Nanobody variants against an Actinomycetota VOC domain-containing protein

The starting design was a nanobody (VHH) that sat against a VOC domain-containing protein from Actinomycetota, with CDR1 on one target loop and CDR3 spread over neighbouring loops and strands. Every structure and every effect on binding described here was predicted by computation, and none was measured.

Target sequence: MSPIAKFSLVAIDSRDPVALAEFYASITGWRIQPWQDDGWIELASEVGATIAFQKAPGHVPPQWPGDAHPQQLHLDFDVPDLDEGERRVLGIGARKTDLQPAPDNFRVFLDPAGHPFCLVRGA

Starting nanobody: EVQLVESGGGVVQPGGSLRLSCAASGFVFSVFSMYWYRQAAGIERELIASISDGGRTKYVDSVKGRFTISRDNSENTMYLQMNSLRAEDTGLYYCTAEPGEDLIFLSPRFRYWGQGTLVTVSS

In silico complex, binder last:
Amino acid sequence: MSPIAKFSLVAIDSRDPVALAEFYASITGWRIQPWQDDGWIELASEVGATIAFQKAPGHVPPQWPGDAHPQQLHLDFDVPDLDEGERRVLGIGARKTDLQPAPDNFRVFLDPAGHPFCLVRGA
Amino acid sequence: EVQLVESGGGVVQPGGSLRLSCAASGFVFSVFSMYWYRQAAGIERELIASISDGGRTKYVDSVKGRFTISRDNSENTMYLQMNSLRAEDTGLYYCTAEPGEDLIFLSPRFRYWGQGTLVTVSS
């Protein structure tokens, strides 16, 4: 079946998209693209992948674990060493959640806007 | 590391009983849903029973009333009590774990499988 469209980007809502873009730039090493106002910020890899950050003044962070205010999407990042990855994301403002379901395989954190994301032990 | 180890399989006559165990390690057992699958020769694995992180059980019709799934969170172990065994129950029995209801909003890629234990029901 031929594709209907090409993937472009995923956008993440927050009250402070500049701060959130800087956070994920530190994790990925990707470059924040030039911007003129903080309504829409793009973080792009050299190979064409893009994460965007959209200003949402009414954003309310999800709650995890649980389904009262669930996150509907999340980001995973591979790290070679979970302990070092954890130390580094905490140093840039992540917060580690109390529940860690399988801490030798992956670890769950909140970004500065309160979105859960995972560091995953990878190759 | 996450490990699931099945035991308790063996050879039994029709009408007999077996108790299977699934010993788990490397994850917070109490927040995972647990499943028993079986695989007859040349057939795809079939889900036969499940127990949620909250203890809710489900069974396929062919085993209702004969099999009982249970869990002991203090021993990180799930069980399958198999009574009134029939020849068609012969197969390789696998346990599996995936995130429970409160964790469903993280990637299902954290589903884990054991190696299987063989049950043979023969006259």
């Amino acid at each position: 079946m031929s594709p209907i469209a090409k993937f472009s980007l995923v956008a993440i809502d927050s009250r402070d998209p500049v701060a959130l873009a800087e956070f994920y730039a530190s994790i990925t090493g990707w470059r924040i693209q030039p911007w003129q106002d903080d309504g829409w910020i793009e973080l792009a890899s050299e190979v064409g992948a893009t994460i965007a950050f959209q200003k949402a003044p009414g954003h309310v962070p999800p709650q995890w674990p649980g389904d009262a205010h669930p996150q509907q999407l999340h980001l995973d990042f591979d790290v070679p060493d979970l302990d070092e990855g954890e130390r580094r994301v905490l140093g840039i403002g992540a917060r580690k959640t109390d529940l860690q379901p399988a801490p030798d395989n992956f670890r769950v954190f909140l970004d500065p806007a309160g979105h859960p994301f995972c560091l995953v032990r990878g190759a | 590391e996450v490990q699931l180890v099945e035991s308790g399989g063996g050879v039994v006559q029709p009408g007999g009983s077996l108790r299977l165990s699934c010993a788990a390690s490397g994850f917070v057992f109490s927040v995972f849903s647990m499943y028993w699958y079986r695989q007859a020769a040349g057939i795809e694995r079939e889900l036969i029973a499940s127990i949620s992180d909250g203890g809710r059980t489900k069974y396929v019709d062919s085993v209702k009333g004969r099999f009982t799934i249970s869990r002991d969170n203090s021993e990180n172990t799930m069980y399958l009590q198999m009574n009134s065994l029939r020849a068609e129950d012969t197969g390789l029995y696998y346990c599996t774990a995936e995130p429970g209801e409160d964790l469903i909003f993280l990637s299902p890629r954290f589903r884990y499988w054991g190696q299987g234990t063989l049950v043979t029901v023969s006259s």

Residues are numbered sequentially along each chain, without an antibody numbering scheme. In CDR1, Val28 and Phe32 rested on target Pro101, Val28 adding a hydrogen bond between the backbones, while Phe27 lay against target Ala102. In CDR3, Asp102 paired backbone to backbone with target Gly66, and Leu103 touched target Trp64 and Pro101. Phe105 covered target Asp67 and Pro70, with its backbone hydrogen-bonded to target His74. Further along, Leu106 met target Trp64, His74 and Cys118, Arg109 formed a salt bridge with target Asp76, and Phe110 leaned on target Phe106. Each variant was compared with its parent sequence, the best design up to that point.

The first variant combined Asp102Lys, Phe105Ile and Tyr112Arg, and ranked about level with the start. Lys102 kept the bond to target Gly66, which needs only backbone atoms. Ile105 lay against target His74 instead of Asp67 and Pro70, and Arg112, replacing a tyrosine that had only grazed the target, brought a positive charge near target Arg121. The pose shifted with no net benefit, and the mutations were not kept.

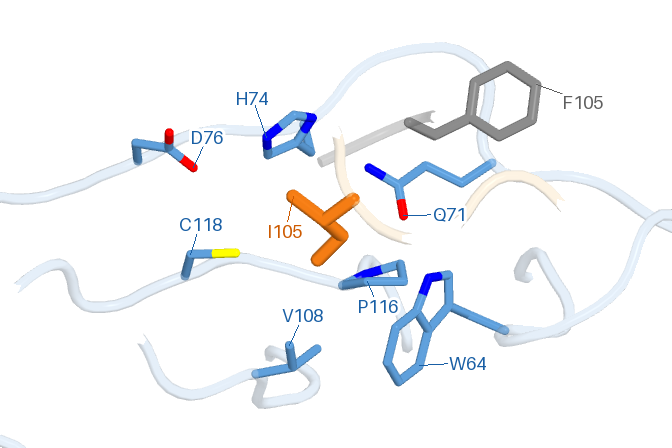
Phe105Ile, with the old binder laid onto the new pose, showing the old side chain in gray, the new one in orange and target residues including Trp64, His74 and Cys118 in blue. The close-ups each come from a single predicted structure, whose polar contacts are dashed; a bond that most other predictions lack is treated as absent in the text.

With Phe32Trp, computed binding went up. The phenylalanine had touched only target Pro101, whereas the tryptophan also reached target Ala102 and Phe106 and hydrogen-bonded to the Pro101 backbone. An indole offers a broader face and an NH donor that phenylalanine lacks, which probably outweighed the loss of packing between binder Asp102 and target Gly66. This variant became the parent sequence.

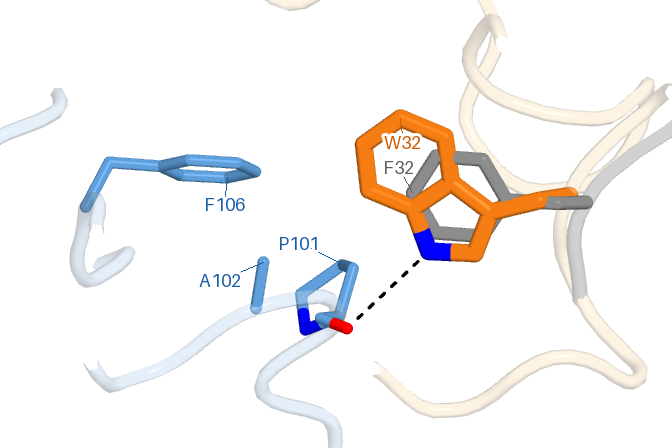
Phe32Trp beside target Pro101, Ala102 and Phe106.

Leu106Lys left the ranking essentially unchanged. In this parent the leucine lay against target Trp64 and Phe106, while the lysine found no lasting partner. Elsewhere, binder Glu1 gained contact with target Arg121, the backbone of binder Leu103 bonded to target Trp64, and binder Asp102 came near the like charge of target Asp67. Gains and losses may have cancelled, and the leucine stayed.

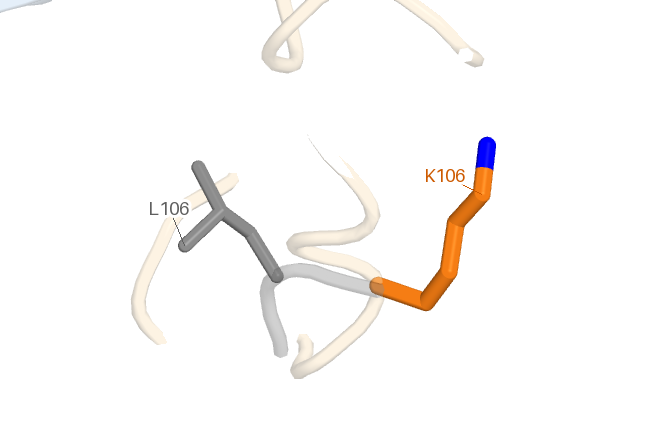
Leu106Lys, with the old binder laid onto the new pose and no target residue near enough to draw.

Phe105Tyr also made no real difference to computed binding. The ring stayed on target Pro70 and Gln71 and added packing and a hydrogen bond with target Asp67, while its backbone bond moved from target His74 to Gln71. Binder Arg109 lost touch with target Val120. A hydrogen bond that competes with water often yields little, which may have been the case here. The parent was retained.

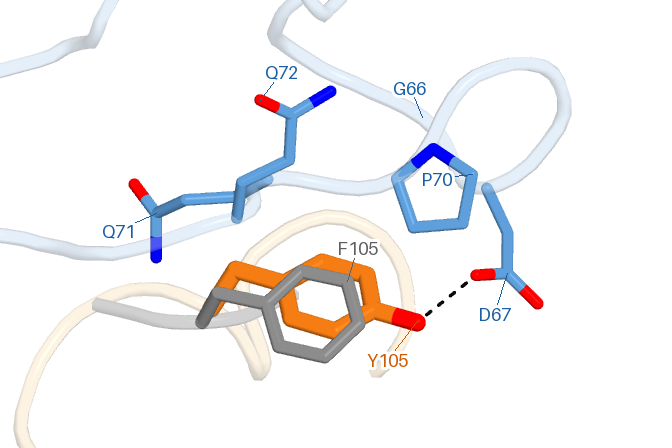
Phe105Tyr with target Asp67, Pro70, Gln71 and their neighbours.

Trp32Met ranked far lower. The variant could not be placed reliably on the target, so its contacts are unknown. Methionine is hydrophobic but flexible, and has neither the flat ring that covered target Pro101, Ala102 and Phe106 nor a side-chain donor for the Pro101 backbone. So large a fall from a single mutation suggests that Trp32, which was kept, anchored the interface.

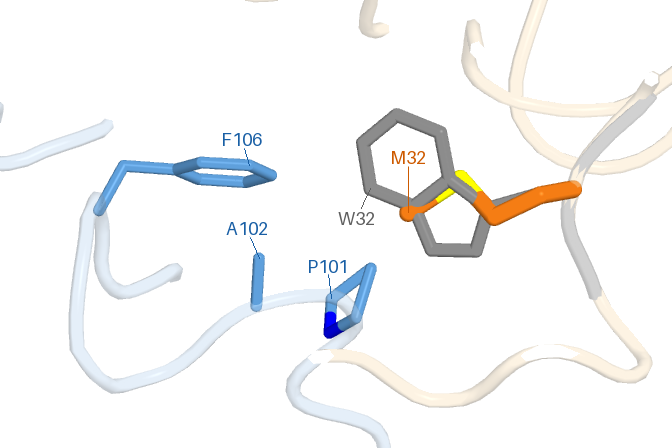
Trp32Met near target Pro101, Ala102 and Phe106.

Together, Val28Asn, Phe105Ser and Arg109Met sent computed binding sharply down and were dropped. No dependable pose emerged. In the parent, Val28 sat on target Pro101, Phe105 on target Pro70 and Gln71, and Arg109 formed salt bridges with target Asp76 and Asp78. The variant gave up both nonpolar surface and a complementary charge, and the cost of each cannot be separated.

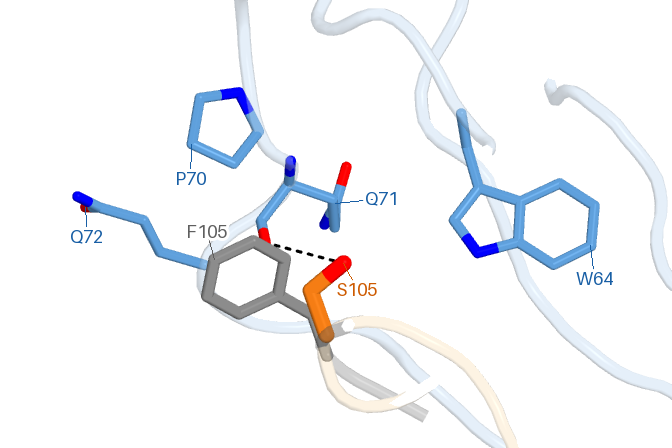
Phe105Ser with target Trp64, Pro70, Gln71 and Gln72.

A variant carrying Asp102Gly, Leu103Gly and Phe110Tyr ranked lower. Gly102 no longer held the backbone bond to target Gly66. Gly103 exchanged the leucine's packing on target Trp64 and Pro101 for a backbone bond to target Asp67, and binder Leu106 also came off target Trp64. Tyr110 touched target Phe106 and Val120 just as the phenylalanine had. Uncovering target Trp64 and loosening the loop with adjacent glycines are both plausible causes. None of the mutations was kept.

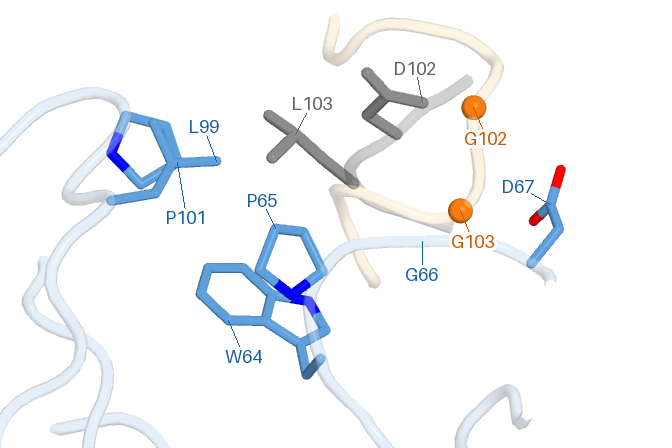
Leu103Gly and Asp102Gly near target Trp64, Gly66, Asp67 and Pro101.

Gly26Leu, Val28Leu and Leu103Tyr, made together, ranked far below the parent and were discarded. Gly26 had only brushed target Ala102, but Val28 and Leu103 had both fitted against target Pro101, the latter also against target Trp64. All the replacements were larger, so crowding around that proline is possible, although there was no trustworthy pose in which to check.

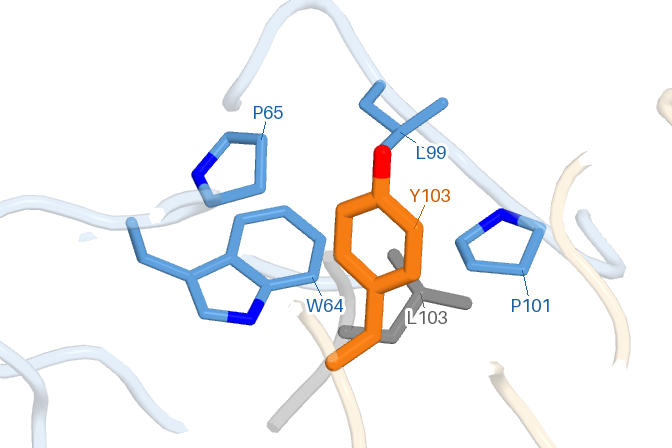
Leu103Tyr with target Trp64, Pro65, Leu99 and Pro101.

Computed binding fell steeply with Trp32Tyr, Ser107Gly and Arg111Leu. The nanobody's placement became uncertain, and the parent stood. Ser107 had been at the fringe of target His74 and Asp76, and Arg111 had no regular contact, so suspicion falls on losing the tryptophan's fit at target Pro101. The other mutations could still have altered the shape of CDR3.

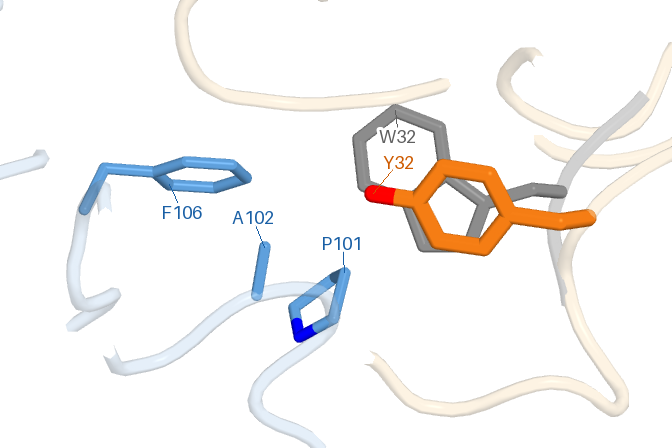
Trp32Tyr beside target Pro101, Ala102 and Phe106.

The combination of Phe27Trp, Ile104Arg and Phe105Gln likewise ranked far lower and was set aside. Phe27 had rested on target Ala102, Ile104 on target Asp67, and Phe105 on target Pro70 and Gln71. An arginine near an aspartate might look attractive, but this variant also made neighbouring hydrophobic CDR3 residues polar and added bulk to CDR1. Without a credible pose, the cause remained open.

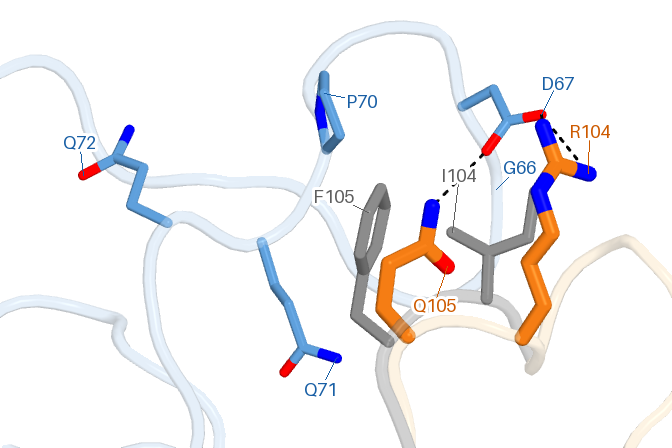
Phe105Gln and Ile104Arg near target Gly66, Asp67, Pro70 and Gln71.

Phe27Ile on its own ranked higher. The phenylalanine had packed against target Ala102, whereas the isoleucine only skimmed target Pro101 and Ala102, so the contacts do not explain the gain. A smaller, branched side chain may have let CDR1 settle more comfortably. Ile27 joined Trp32 in the parent sequence.

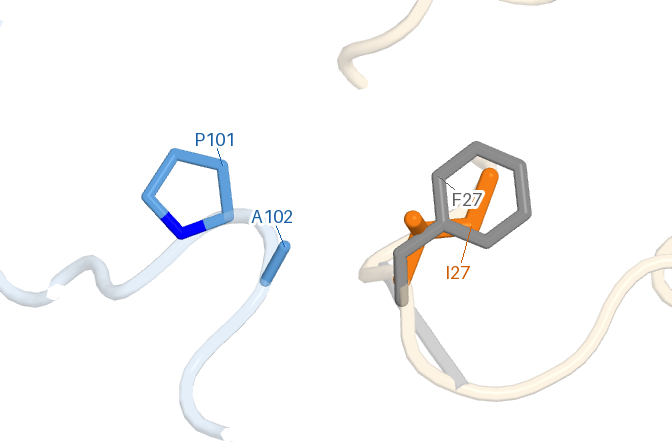
Phe27Ile beside target Pro101 and Ala102.

Tyr112Pro brought computed binding down. The tyrosine had lain against target Asn105, and the proline made no consistent contact. Although binder Phe110 picked up target Asn105, binder Val2 lost its backbone bond to that residue, Glu1 lost its salt bridge with target Arg121, and Trp32 left target Phe106. Proline removes the aromatic ring and constrains the backbone, and the scattered losses suggest that it disturbed how the nanobody was seated. Tyr112 stayed.

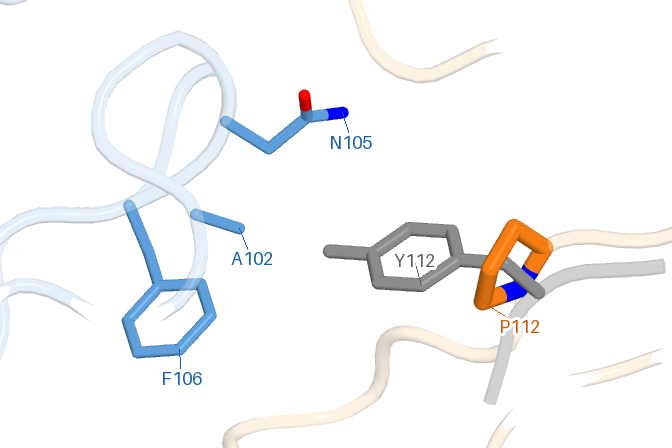
Tyr112Pro with target Ala102, Asn105 and Phe106.

Ile27Phe and Trp32Phe, combined with Asp102Gly, ranked lower and were not adopted. Phe27 returned to target Ala102, while Phe32 touched only target Pro101 and lacked the tryptophan's hydrogen bond. Gly102 preserved the backbone bond to target Gly66. The result agrees with the single mutations at binder positions 27 and 32, though it does not isolate the glycine's effect.

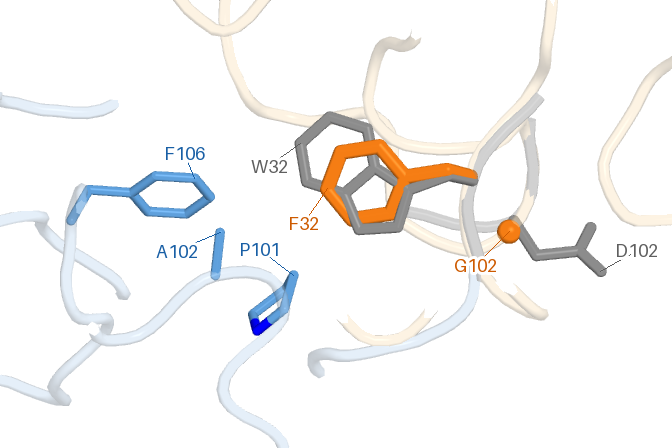
Trp32Phe and Asp102Gly, with target Pro101, Ala102 and Phe106.

With Gly26Leu, Arg109His and Tyr112Ile, computed binding dropped a long way. No convincing pose was found, and the parent was kept. Histidine is shorter than arginine and mostly neutral, so it would be a poor substitute in the salt bridge with target Asp76. However, the variant also removed the tyrosine on target Asn105 and added bulk where Gly26 had skirted target Pro101, Ala102 and Pro103, and any of these could have mattered.

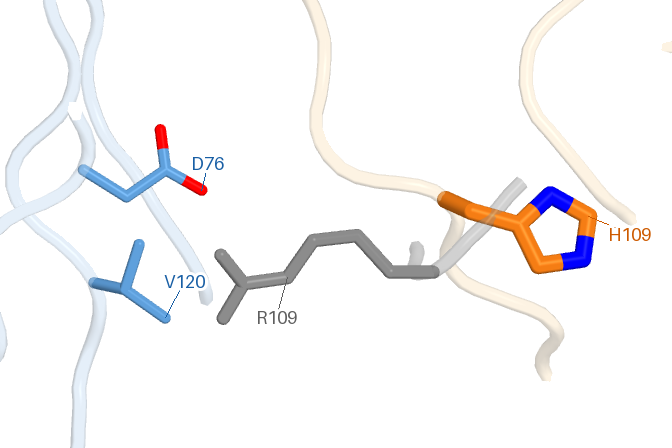
Arg109His near target Asp76 and Val120.

Ser107Ile ranked lower than the parent. The serine had no stable contact, and the isoleucine reached target Phe106, but the backbone of binder Phe105 lost its hydrogen bond to target His74. Fitting a branched side chain into this version of the loop may have cost more than the new packing returned. The parent remained unchanged.

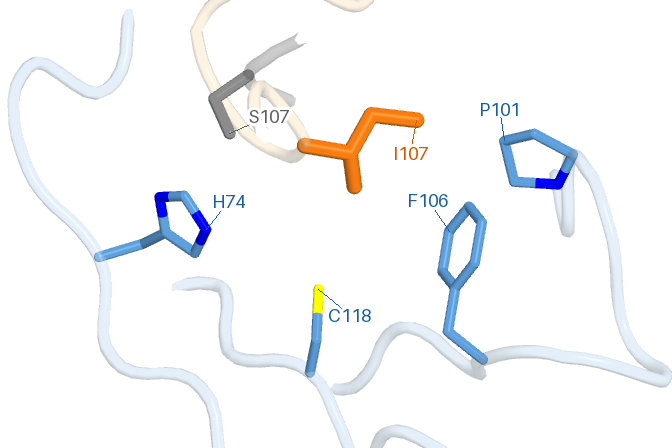
Ser107Ile among target His74, Pro101, Phe106 and Cys118.

Leu106Phe, Arg109Lys and Tyr112Thr together lowered computed binding by a wide margin. The leucine had sat on target Trp64 and Cys118, but the larger phenylalanine made no steady contact. Lys109 paired with target Asp78 instead of Asp76 and touched target Val120, and Thr112 lost target Asn105. Binder Phe105 moved from target Pro70 and His74 to Trp64, and the salt bridge from binder Glu1 to target Arg121 disappeared. The disruption was too widespread to assign to one mutation, and none was carried forward.

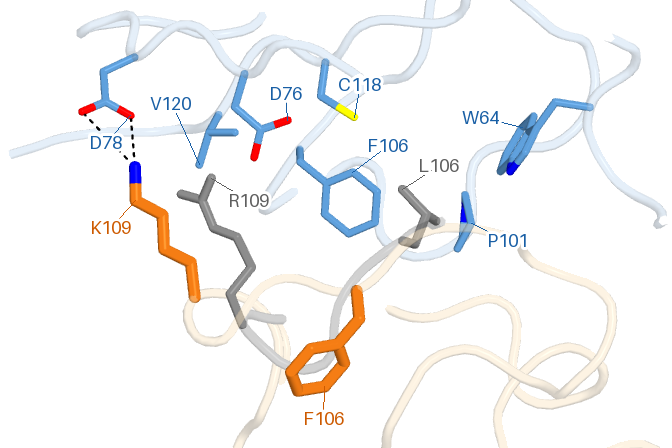
Leu106Phe and Arg109Lys with target residues including Trp64, Asp76, Asp78, Cys118 and Val120.

The variant with Phe105Trp, Ser107Ile and Pro108Gly ranked higher and became the parent sequence. Trp105 extended from target Pro70 onto Asp67, though without the backbone bond to target His74. Ile107 now met target Trp64 and Pro101 as well as Phe106, and the backbone of binder Leu103 gained a bond to target Trp64. Neither proline nor glycine at position 108 held a contact. Since Ser107Ile alone had ranked lower, its surroundings evidently mattered. Glycine may have freed the loop to seat the isoleucine, but no variant separated that from the effect of Trp105.

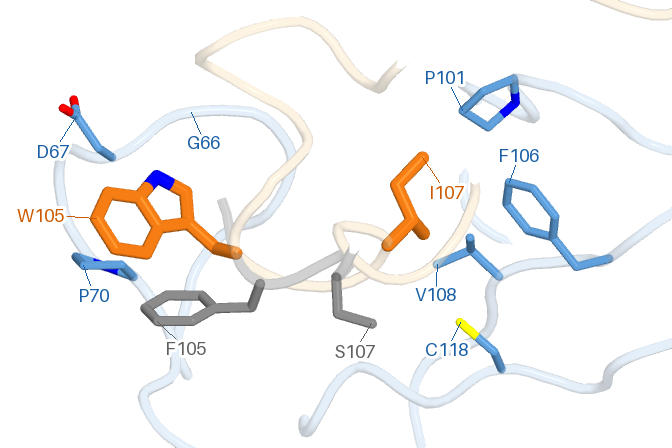
Phe105Trp and Ser107Ile with target residues including Asp67, Pro70, Pro101 and Phe106.

That variant was the best overall. It differed from the start by Phe27Ile, Phe32Trp, Phe105Trp, Ser107Ile and Pro108Gly, ranked far above it, and had a confidently predicted interface.

Final nanobody: EVQLVESGGGVVQPGGSLRLSCAASGIVFSVWSMYWYRQAAGIERELIASISDGGRTKYVDSVKGRFTISRDNSENTMYLQMNSLRAEDTGLYYCTAEPGEDLIWLIGRFRYWGQGTLVTVSS

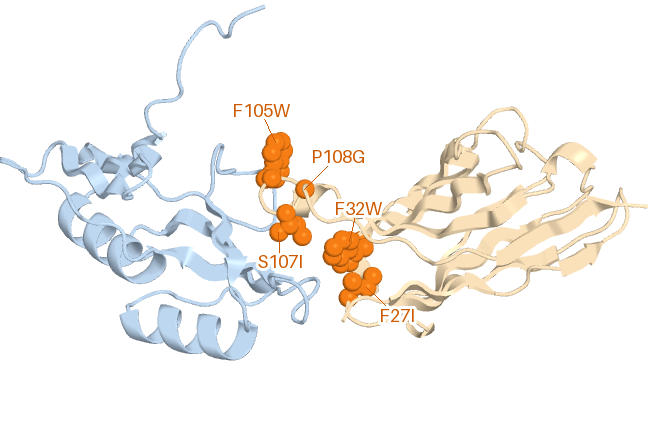
The whole final complex, with the target in pale blue, the binder in pale orange and the side chains that differ from the start as orange spheres.

Overall, the predictions favored a binder that covers target Trp64, Pro101 and Phe106 with nonpolar side chains and hydrogen-bonds to the nearby loop backbones. The clearest preferences were in CDR1: tryptophan at binder position 32, offering both a broad ring and a donor, and isoleucine over phenylalanine at 27. The best design also kept Val28 and Leu103 against target Pro101, Phe110 on target Phe106 and Val120, Tyr112 on target Asn105, and the long, positive Arg109 at target Asp76, although most of these were tested only in combination. In CDR3, it paired an aromatic residue at 105 with isoleucine at 107 and glycine at 108, a set best carried over together. Binder position 102 worked mainly through its backbone, position 105 accepted several hydrophobic or aromatic side chains, and position 106 tolerated lysine in an earlier parent, though its leucine was well packed in the final design.

The predictions disfavored methionine or phenylalanine in place of binder Trp32, proline at 112, and isoleucine at 107 without its accompanying mutations. With less certainty about the individual causes, they also went against combinations that put leucine at 26, replaced Val28, Leu103 or Arg109, or placed serine or glutamine at 105.